# A nanobody against FliW, side chain by side chain

Our target is the flagellar assembly factor FliW from Clostridioides difficile: MMKITLKKGILGFENLKEYELLDIENEDILKEFNSTEEDCIGFIVVSPFEIIKEYEIVLNQETIEKLEVKSPNDIMLLNIITVGQTLEESTVNMKAPIVINVRNNCGMQIILQDEEYSIWHPLLRGDGGC

Our starting binder is a nanobody of 124 residues: EVQLVESGGGLVQPGGSLRLSCAASGFTFSSYYMSWVRQAPGKGLEWIGRIRTRGRARYNPSLESLVTISRDNSKNTLYLQMNSLRAEDTATYYCARHDDNSPIIQGLLGLDVWGQGTTVTVSS

Modelled complex:
């Protein structure tokens, strides 16, 4: 369990800043990202590198300064899942990762300017494996 | 010794184009991500873009339409093509080597070897 403070809240939930990251029983890649301020608010998240192997982002100077980033190794990425009626129908927002500095447990959600990434990327892919 | 040497700078008229080169030596160039950075007179450093080992580049969004980064691993050379140059593009241009092949591009962070720079002046 990690406790995360967002310097800039999640879109639609900007007033919520304090979260905890929790493992999900019997899940390898999915985690819960739950507000500690509002009991009913939480998200299912995944590392984007589990979805697109060559996922790549540019951090702007504001993000680097706000999160006090000192090294590429400081960063963990989490992307929010929109849960469909089944896991098979679920999508991942690849355009708006949550960037977390693991040295200080601070994060923020950013919006990528790259047109390559979709807000409705399928969670489950049957092709393009190793 | 690890070395980066930029060349190709000079005086160019507004609207002109220029191609800068960066010659690398003393390390396995083809194994490193590389960046271009610039510094206008009296200003701070501005990251231009990064290129991966196989040539995929990402750019500072404010400069993306103006620049193209490429590399020739057989010649240990990094290139910066600049088009439609403006007076505000007057700067010293540096090539730099990344210390880690990260999918997270952090502007100026993680640049461990820098060249001496080459100066571009855009003036009529």

Numbering runs sequentially along each chain, with no antibody scheme. The site has an acidic patch, where target Glu54, Glu56, Asp114 and Glu116 form salt bridges with arginines of the binder's CDR2 loop. It also has a hydrophobic surface, including target Phe49, Leu59, Pro72 and Ile75, which the CDR3 loop covers. Binder Pro103 and Ile105 fasten that loop through backbone hydrogen bonds along target Ile57 and Leu59.

Every structure and outcome here comes from computational prediction and assessment of the interface, not from measurement. Each candidate is made from, and compared with, the best binder so far, which we call the template.

## CDR3 and the neighboring acidic patch

Would Asp100Lys, Ile104Phe and Gln106Leu, all in CDR3, hurt the binder's grip? Yes, predicted binding is far weaker. In the template, Ile104 nestles among target Ile57, Leu59, Ile75 and Leu77, Gln106 lies on target Leu59 and Pro72, and Asp100 grazes target Asn73. The candidate has no reliable pose. A rigid phenyl ring may be too bulky at 104, but we cannot separate the three changes.

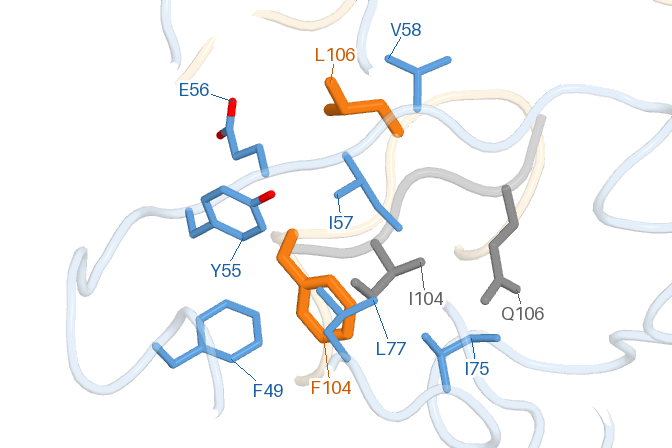
Ile104Phe and Gln106Leu, with old side chains gray, new ones orange, and target residues, including Ile57, Ile75 and Leu77, blue. Dashes in these pictures mark polar contacts in a single prediction; the text counts only contacts that most of the models share.

Does pairing Arg58Lys in CDR2 with Asp100Asn hurt or help? It hurts badly in the prediction, leaving no trustworthy pose. Binder Arg58 bridges to target Glu56, Asp114 and Glu116 and hydrogen bonds to target Tyr117. Lysine keeps the charge but has fewer hydrogen bond donors, while asparagine removes a charge at the rim. Neither obviously explains so large a loss.

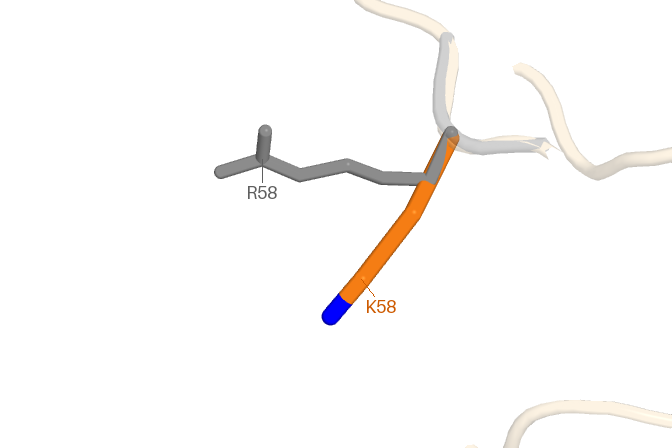
Arg58Lys, with the old binder laid onto the new pose and no target residue near enough to draw.

Do Arg58Lys, Asp100Asn and Gln106Leu together leave affinity intact? No, predicted affinity actually rises greatly, and this becomes the template. Gln106 offered a hydrogen bond to the backbone of target Ser71. Leucine gives that up but reaches target Ile64 and Val69, as well as Leu59, Ser71 and Pro72. Binder Lys58 keeps the bridges to target Asp114 and Glu116, and binder Asn100 stays peripheral.

Only Leu106 distinguishes this candidate from the previous one, so it earns the credit in this setting. The likely reason is that a nonpolar side chain suits this greasy hollow better than an amide, which is costly to take out of water.

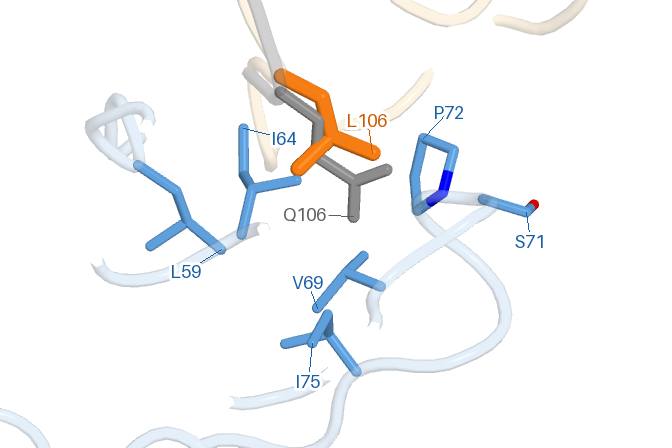
Gln106Leu among target Leu59, Ile64, Val69, Ser71, Pro72 and Ile75.

Would Asn101Asp, Leu106Ile and Leu109Gly in CDR3 loosen the grip? Yes, modelled binding weakens sharply, with no dependable pose. In the template, Asn101 has no lasting contact, Leu106 fills the hollow, and Leu109 brushes target Ile64, Val69 and Lys70. Isoleucine branches nearer the backbone and may fit poorly, though a flexible glycine or another negative charge could also be responsible.

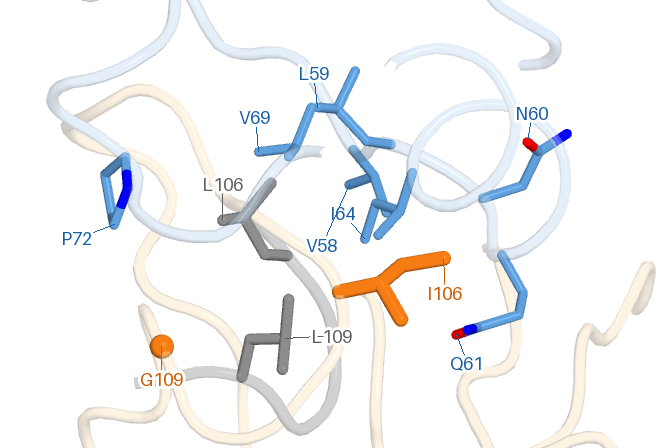
Leu106Ile and Leu109Gly near target Leu59, Ile64, Val69 and Pro72.

## CDR1, CDR2 and the surroundings of target Glu56

Do Tyr33Ala and Met34Thr in CDR1 hurt or help? They probably hurt, the prediction suggests, so the template stands. Neither position holds the target steadily, before or after. Elsewhere, binder Arg56 loses a hydrogen bond to the backbone of target Glu54, and binder Lys58 and Ile104 slip off target Val58 and Ile57, respectively. Any effect seems indirect, perhaps through the seating of neighboring loops.

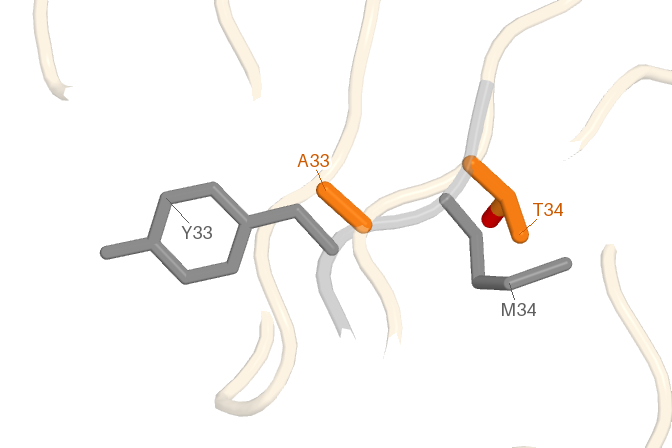
Tyr33Ala and Met34Thr, with no target residue close enough to show.

Is affinity preserved with Arg50Tyr in CDR2 and Ile104Trp in CDR3? No, computed affinity drops steeply, and the binder cannot be placed with confidence. Tyrosine cannot replace Arg50's salt bridge to target Glu56, and tryptophan may overfill the space beside target Ile57, Leu59 and Ile75. Both aromatic replacements at 104 have fared poorly, although neither comes alone.

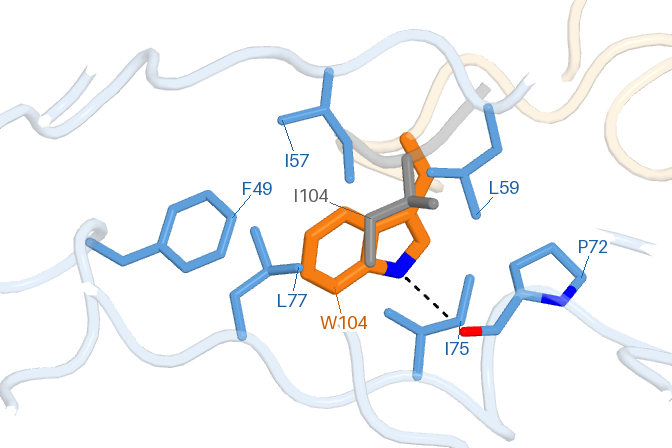
Ile104Trp beside target Phe49, Ile57, Leu59, Ile75 and Leu77.

Would Arg52Asn in CDR2 with Ser102Gly in CDR3 hurt the grip? Yes, binding is expected to weaken. Position 52 trades a salt bridge with target Glu56 for a hydrogen bond, and glycine loses serine's contact with target Pro72. Gains elsewhere, including a bridge from binder Arg54 to target Glu54, apparently fail to compensate. Glycine may also make the loop floppier.

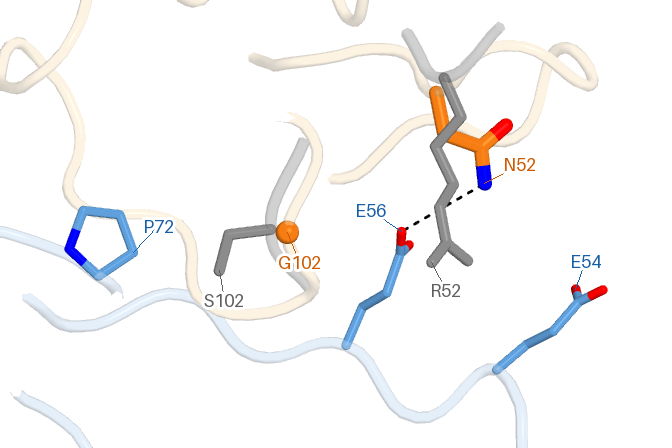
Arg52Asn and Ser102Gly with target Glu54, Glu56 and Pro72.

## The hollow and rim around target Pro72

What about Ala57Thr, Asn100Asp and Leu106Gln: do they hurt or help? They hurt predicted binding severely, and no convincing pose emerges. Binder Ala57, in CDR2, has no stable contact, and Asn100 only skims the rim. Returning a polar amide to the hollow at 106 is the natural suspect, given what leucine achieves there.

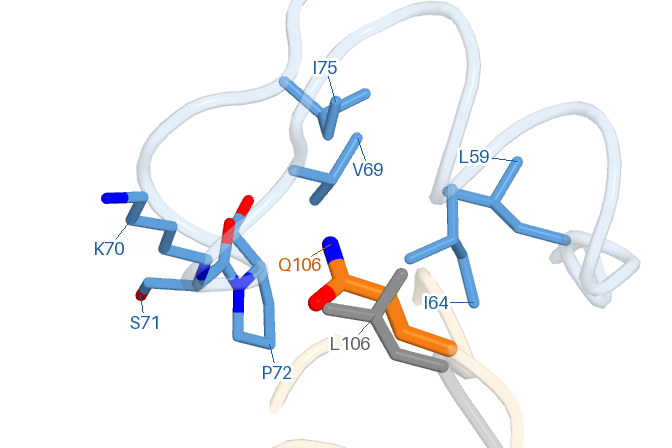
Leu106Gln with target Leu59, Ile64, Val69, Ser71 and Pro72.

Do Arg52Asn, Lys58Arg and Leu106Asp leave affinity intact? No, predicted affinity falls a long way, and the pose is uncertain. The changes at 52 and 58 alter side chains facing the acidic patch, but aspartate at 106 looks the most costly. It is shorter than leucine and would bury a charge against target Leu59, Ile64 and Val69.

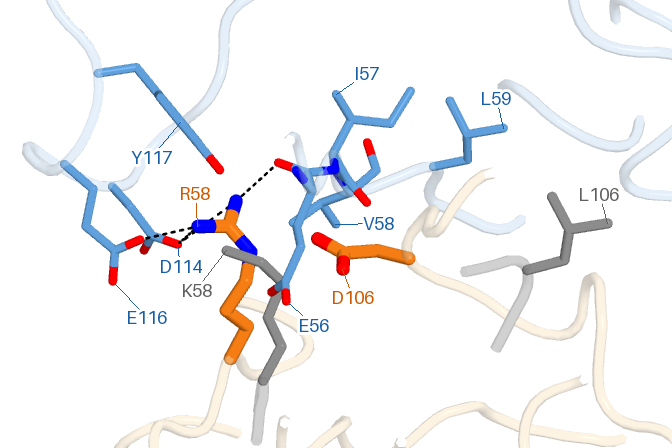
Lys58Arg and Leu106Asp with target Glu56, Leu59, Asp114, Glu116 and Tyr117.

Would Arg52Asn with Ser102Tyr and Leu108Ile in CDR3 weaken the hold? No, modelled binding holds about steady, and we keep the template. Tyr102 retains the contact with target Pro72 and adds packing and a hydrogen bond to target Asn73. However, binder Asn52 only grazes target Glu56, where arginine made a salt bridge. Position 108 has no steady partner either way. Gains and losses may cancel.

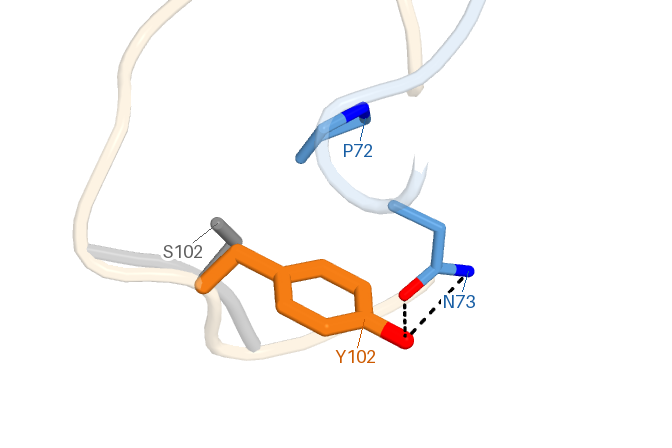
Ser102Tyr next to target Pro72 and Asn73.

## The acidic patch and the residues behind the interface

Does Arg52Asn with Asp99Glu in CDR3 hurt or help? It helps predicted binding, and both changes enter the template. Asn52 hydrogen bonds to target Glu56 in place of the salt bridge, while binder Arg54 bridges to target Glu54 and binder Ile105 settles against target Ile57.

Since binder Arg50 already pairs with target Glu56, a neutral partner at 52 may suffice. Yet Arg52Asn has brought no net gain in other company, and position 99 makes no steady contact with either side chain, so the credit remains unassigned.

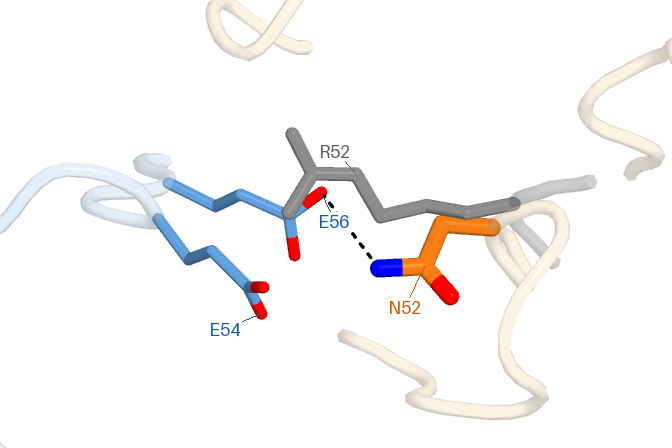
Arg52Asn facing target Glu54 and Glu56.

Does affinity survive Met34Thr and Ser102Gly unchanged? No, computed affinity drops. Position 34 still has no steady contact. Gly102 leaves target Pro72 and merely brushes target Glu56, which also loses its hydrogen bond from binder Asn52. Both candidates with glycine at 102 lose ground, suggesting that a side chain is useful there.

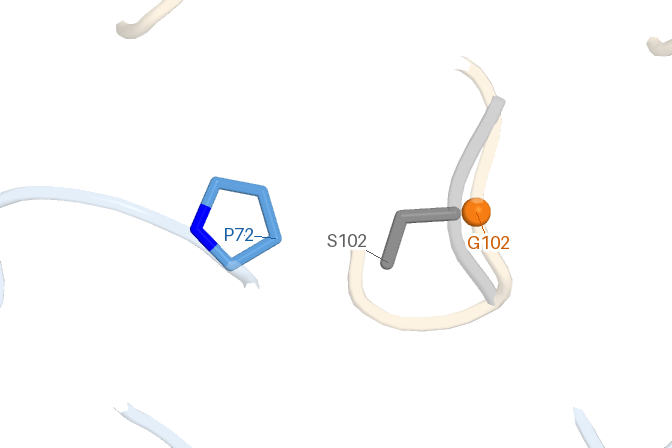
Ser102Gly beside target Pro72.

Would Tyr33Ala and Met34Thr hurt the grip of the present template? No, they improve it in the prediction, and both are carried forward. Tyr33 lightly touches target Glu56; once it is alanine, that touch disappears and binder Ile105 rests against the glutamate. Position 34 gains no contact.

Recall that this same pair probably hurt earlier. The two templates differ only by Arg52Asn and Asp99Glu, so the pair's value appears to depend on one or both. The small contact shifts do not fully explain why.

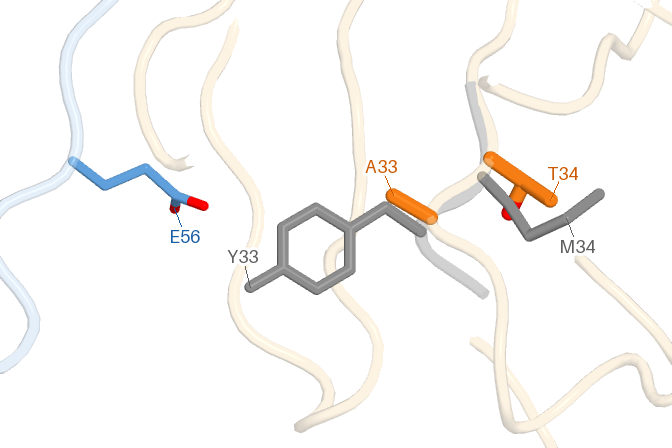
Tyr33Ala and Met34Thr near target Glu56.

## The charged face of CDR2 and the flank of CDR3

Do Thr34Met and Lys58Arg hurt or help? Neither: predicted binding is about the same, and the template stays. Arginine keeps lysine's bridges to target Asp114 and Glu116, adding one to target Glu56 and a hydrogen bond to target Tyr117. Position 34 remains uninvolved. Extra contacts need not mean a better design, perhaps because exposed polar groups are already well served by water.

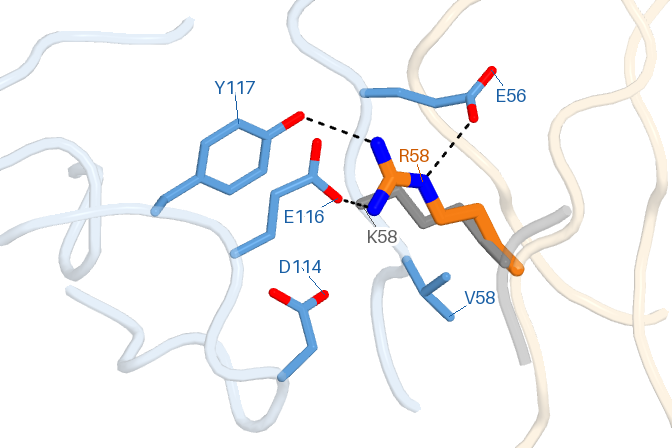
Lys58Arg with target Glu56, Val58, Asp114, Glu116 and Tyr117.

Does Lys58Tyr, with Leu109Gly and Leu111Met in CDR3, leave affinity intact? No, expected affinity falls sharply. Tyr58 hydrogen bonds to target Glu56 and leans on target Val58, but forfeits the bridges to target Asp114 and Glu116. Binder Arg56 picks up target Asp114, while binder Arg50 loses target Glu56. Gly109 gives up leucine's light contacts, and position 111 has no steady ones. Losing the charge at 58 is a plausible cause, though glycine may contribute.

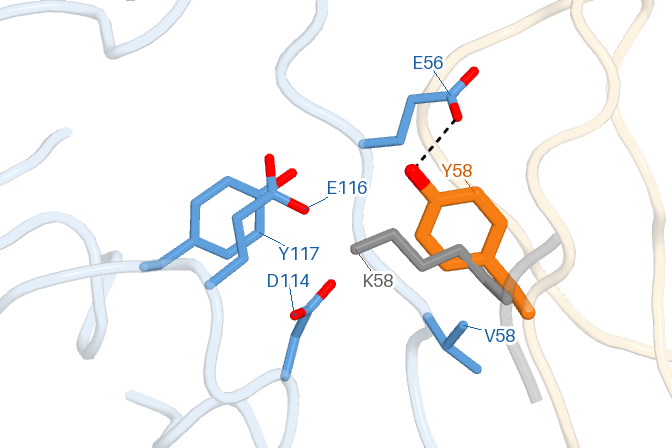
Lys58Tyr with target Glu56, Val58, Asp114, Glu116 and Tyr117.

Would Arg54His, Pro103Tyr and Leu106Asp hurt the grip? Yes, predicted binding is much weaker, with no credible pose. Histidine, mostly neutral, is a poor substitute in the bridge to target Glu54. Tyrosine replaces a proline that sits against target Phe49 and pairs with the backbone of target Ile57. Aspartate again brings charge to the hollow. Any of these could matter.

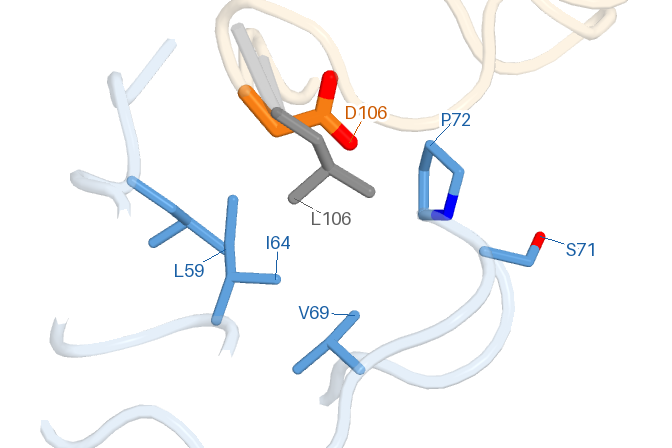
Leu106Asp among target Leu59, Ile64, Val69, Ser71 and Pro72.

## The whole interface

The best design carries Tyr33Ala, Met34Thr, Arg52Asn, Arg58Lys, Asp99Glu, Asp100Asn and Gln106Leu. It has a confidently modelled interface and is predicted to bind far better than the start.

Its sequence is: EVQLVESGGGLVQPGGSLRLSCAASGFTFSSYATSWVRQAPGKGLEWIGRINTRGRAKYNPSLESLVTISRDNSKNTLYLQMNSLRAEDTATYYCARHENNSPIILGLLGLDVWGQGTTVTVSS

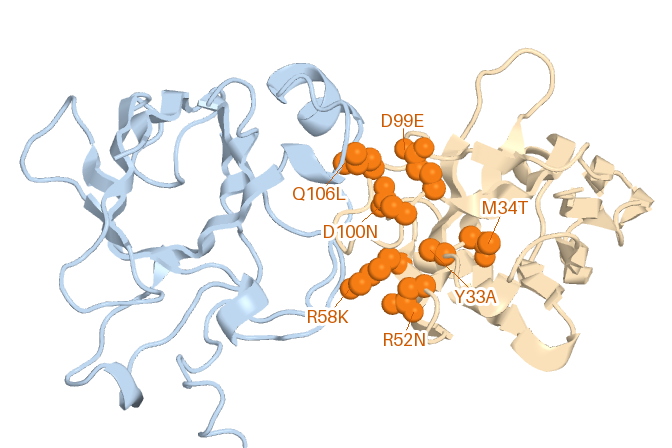
The final complex, with the target pale blue, the binder pale orange, and side chains that differ from the start as orange spheres.

So what does FliW want from a binder? Most clearly, the predictions favor leucine at binder position 106, in the hollow formed by target Leu59, Ile64, Val69 and Pro72. The favored designs also keep binder Pro103, Ile104 and Ile105 for nonpolar packing and backbone pairing, framework Trp47 against target Val58, and a side chain at 102 against target Pro72.

At the acidic patch, the predictions favor a positive CDR2, with arginines at 50, 54 and 56 and either lysine or arginine at 58. Neutral Asn52 serves well alongside Glu99, and the smaller CDR1 pair, Ala33 and Thr34, is favored only with those two in place.

The predictions argue against polar or charged residues at 106, aromatics at 104, glycine at 102 or 109, and loss of charge at 50, 54 or 58. Even isoleucine at 106 is suspect. Most of these warnings come from changes made together, so they are weaker evidence than the preference for leucine over glutamine at 106.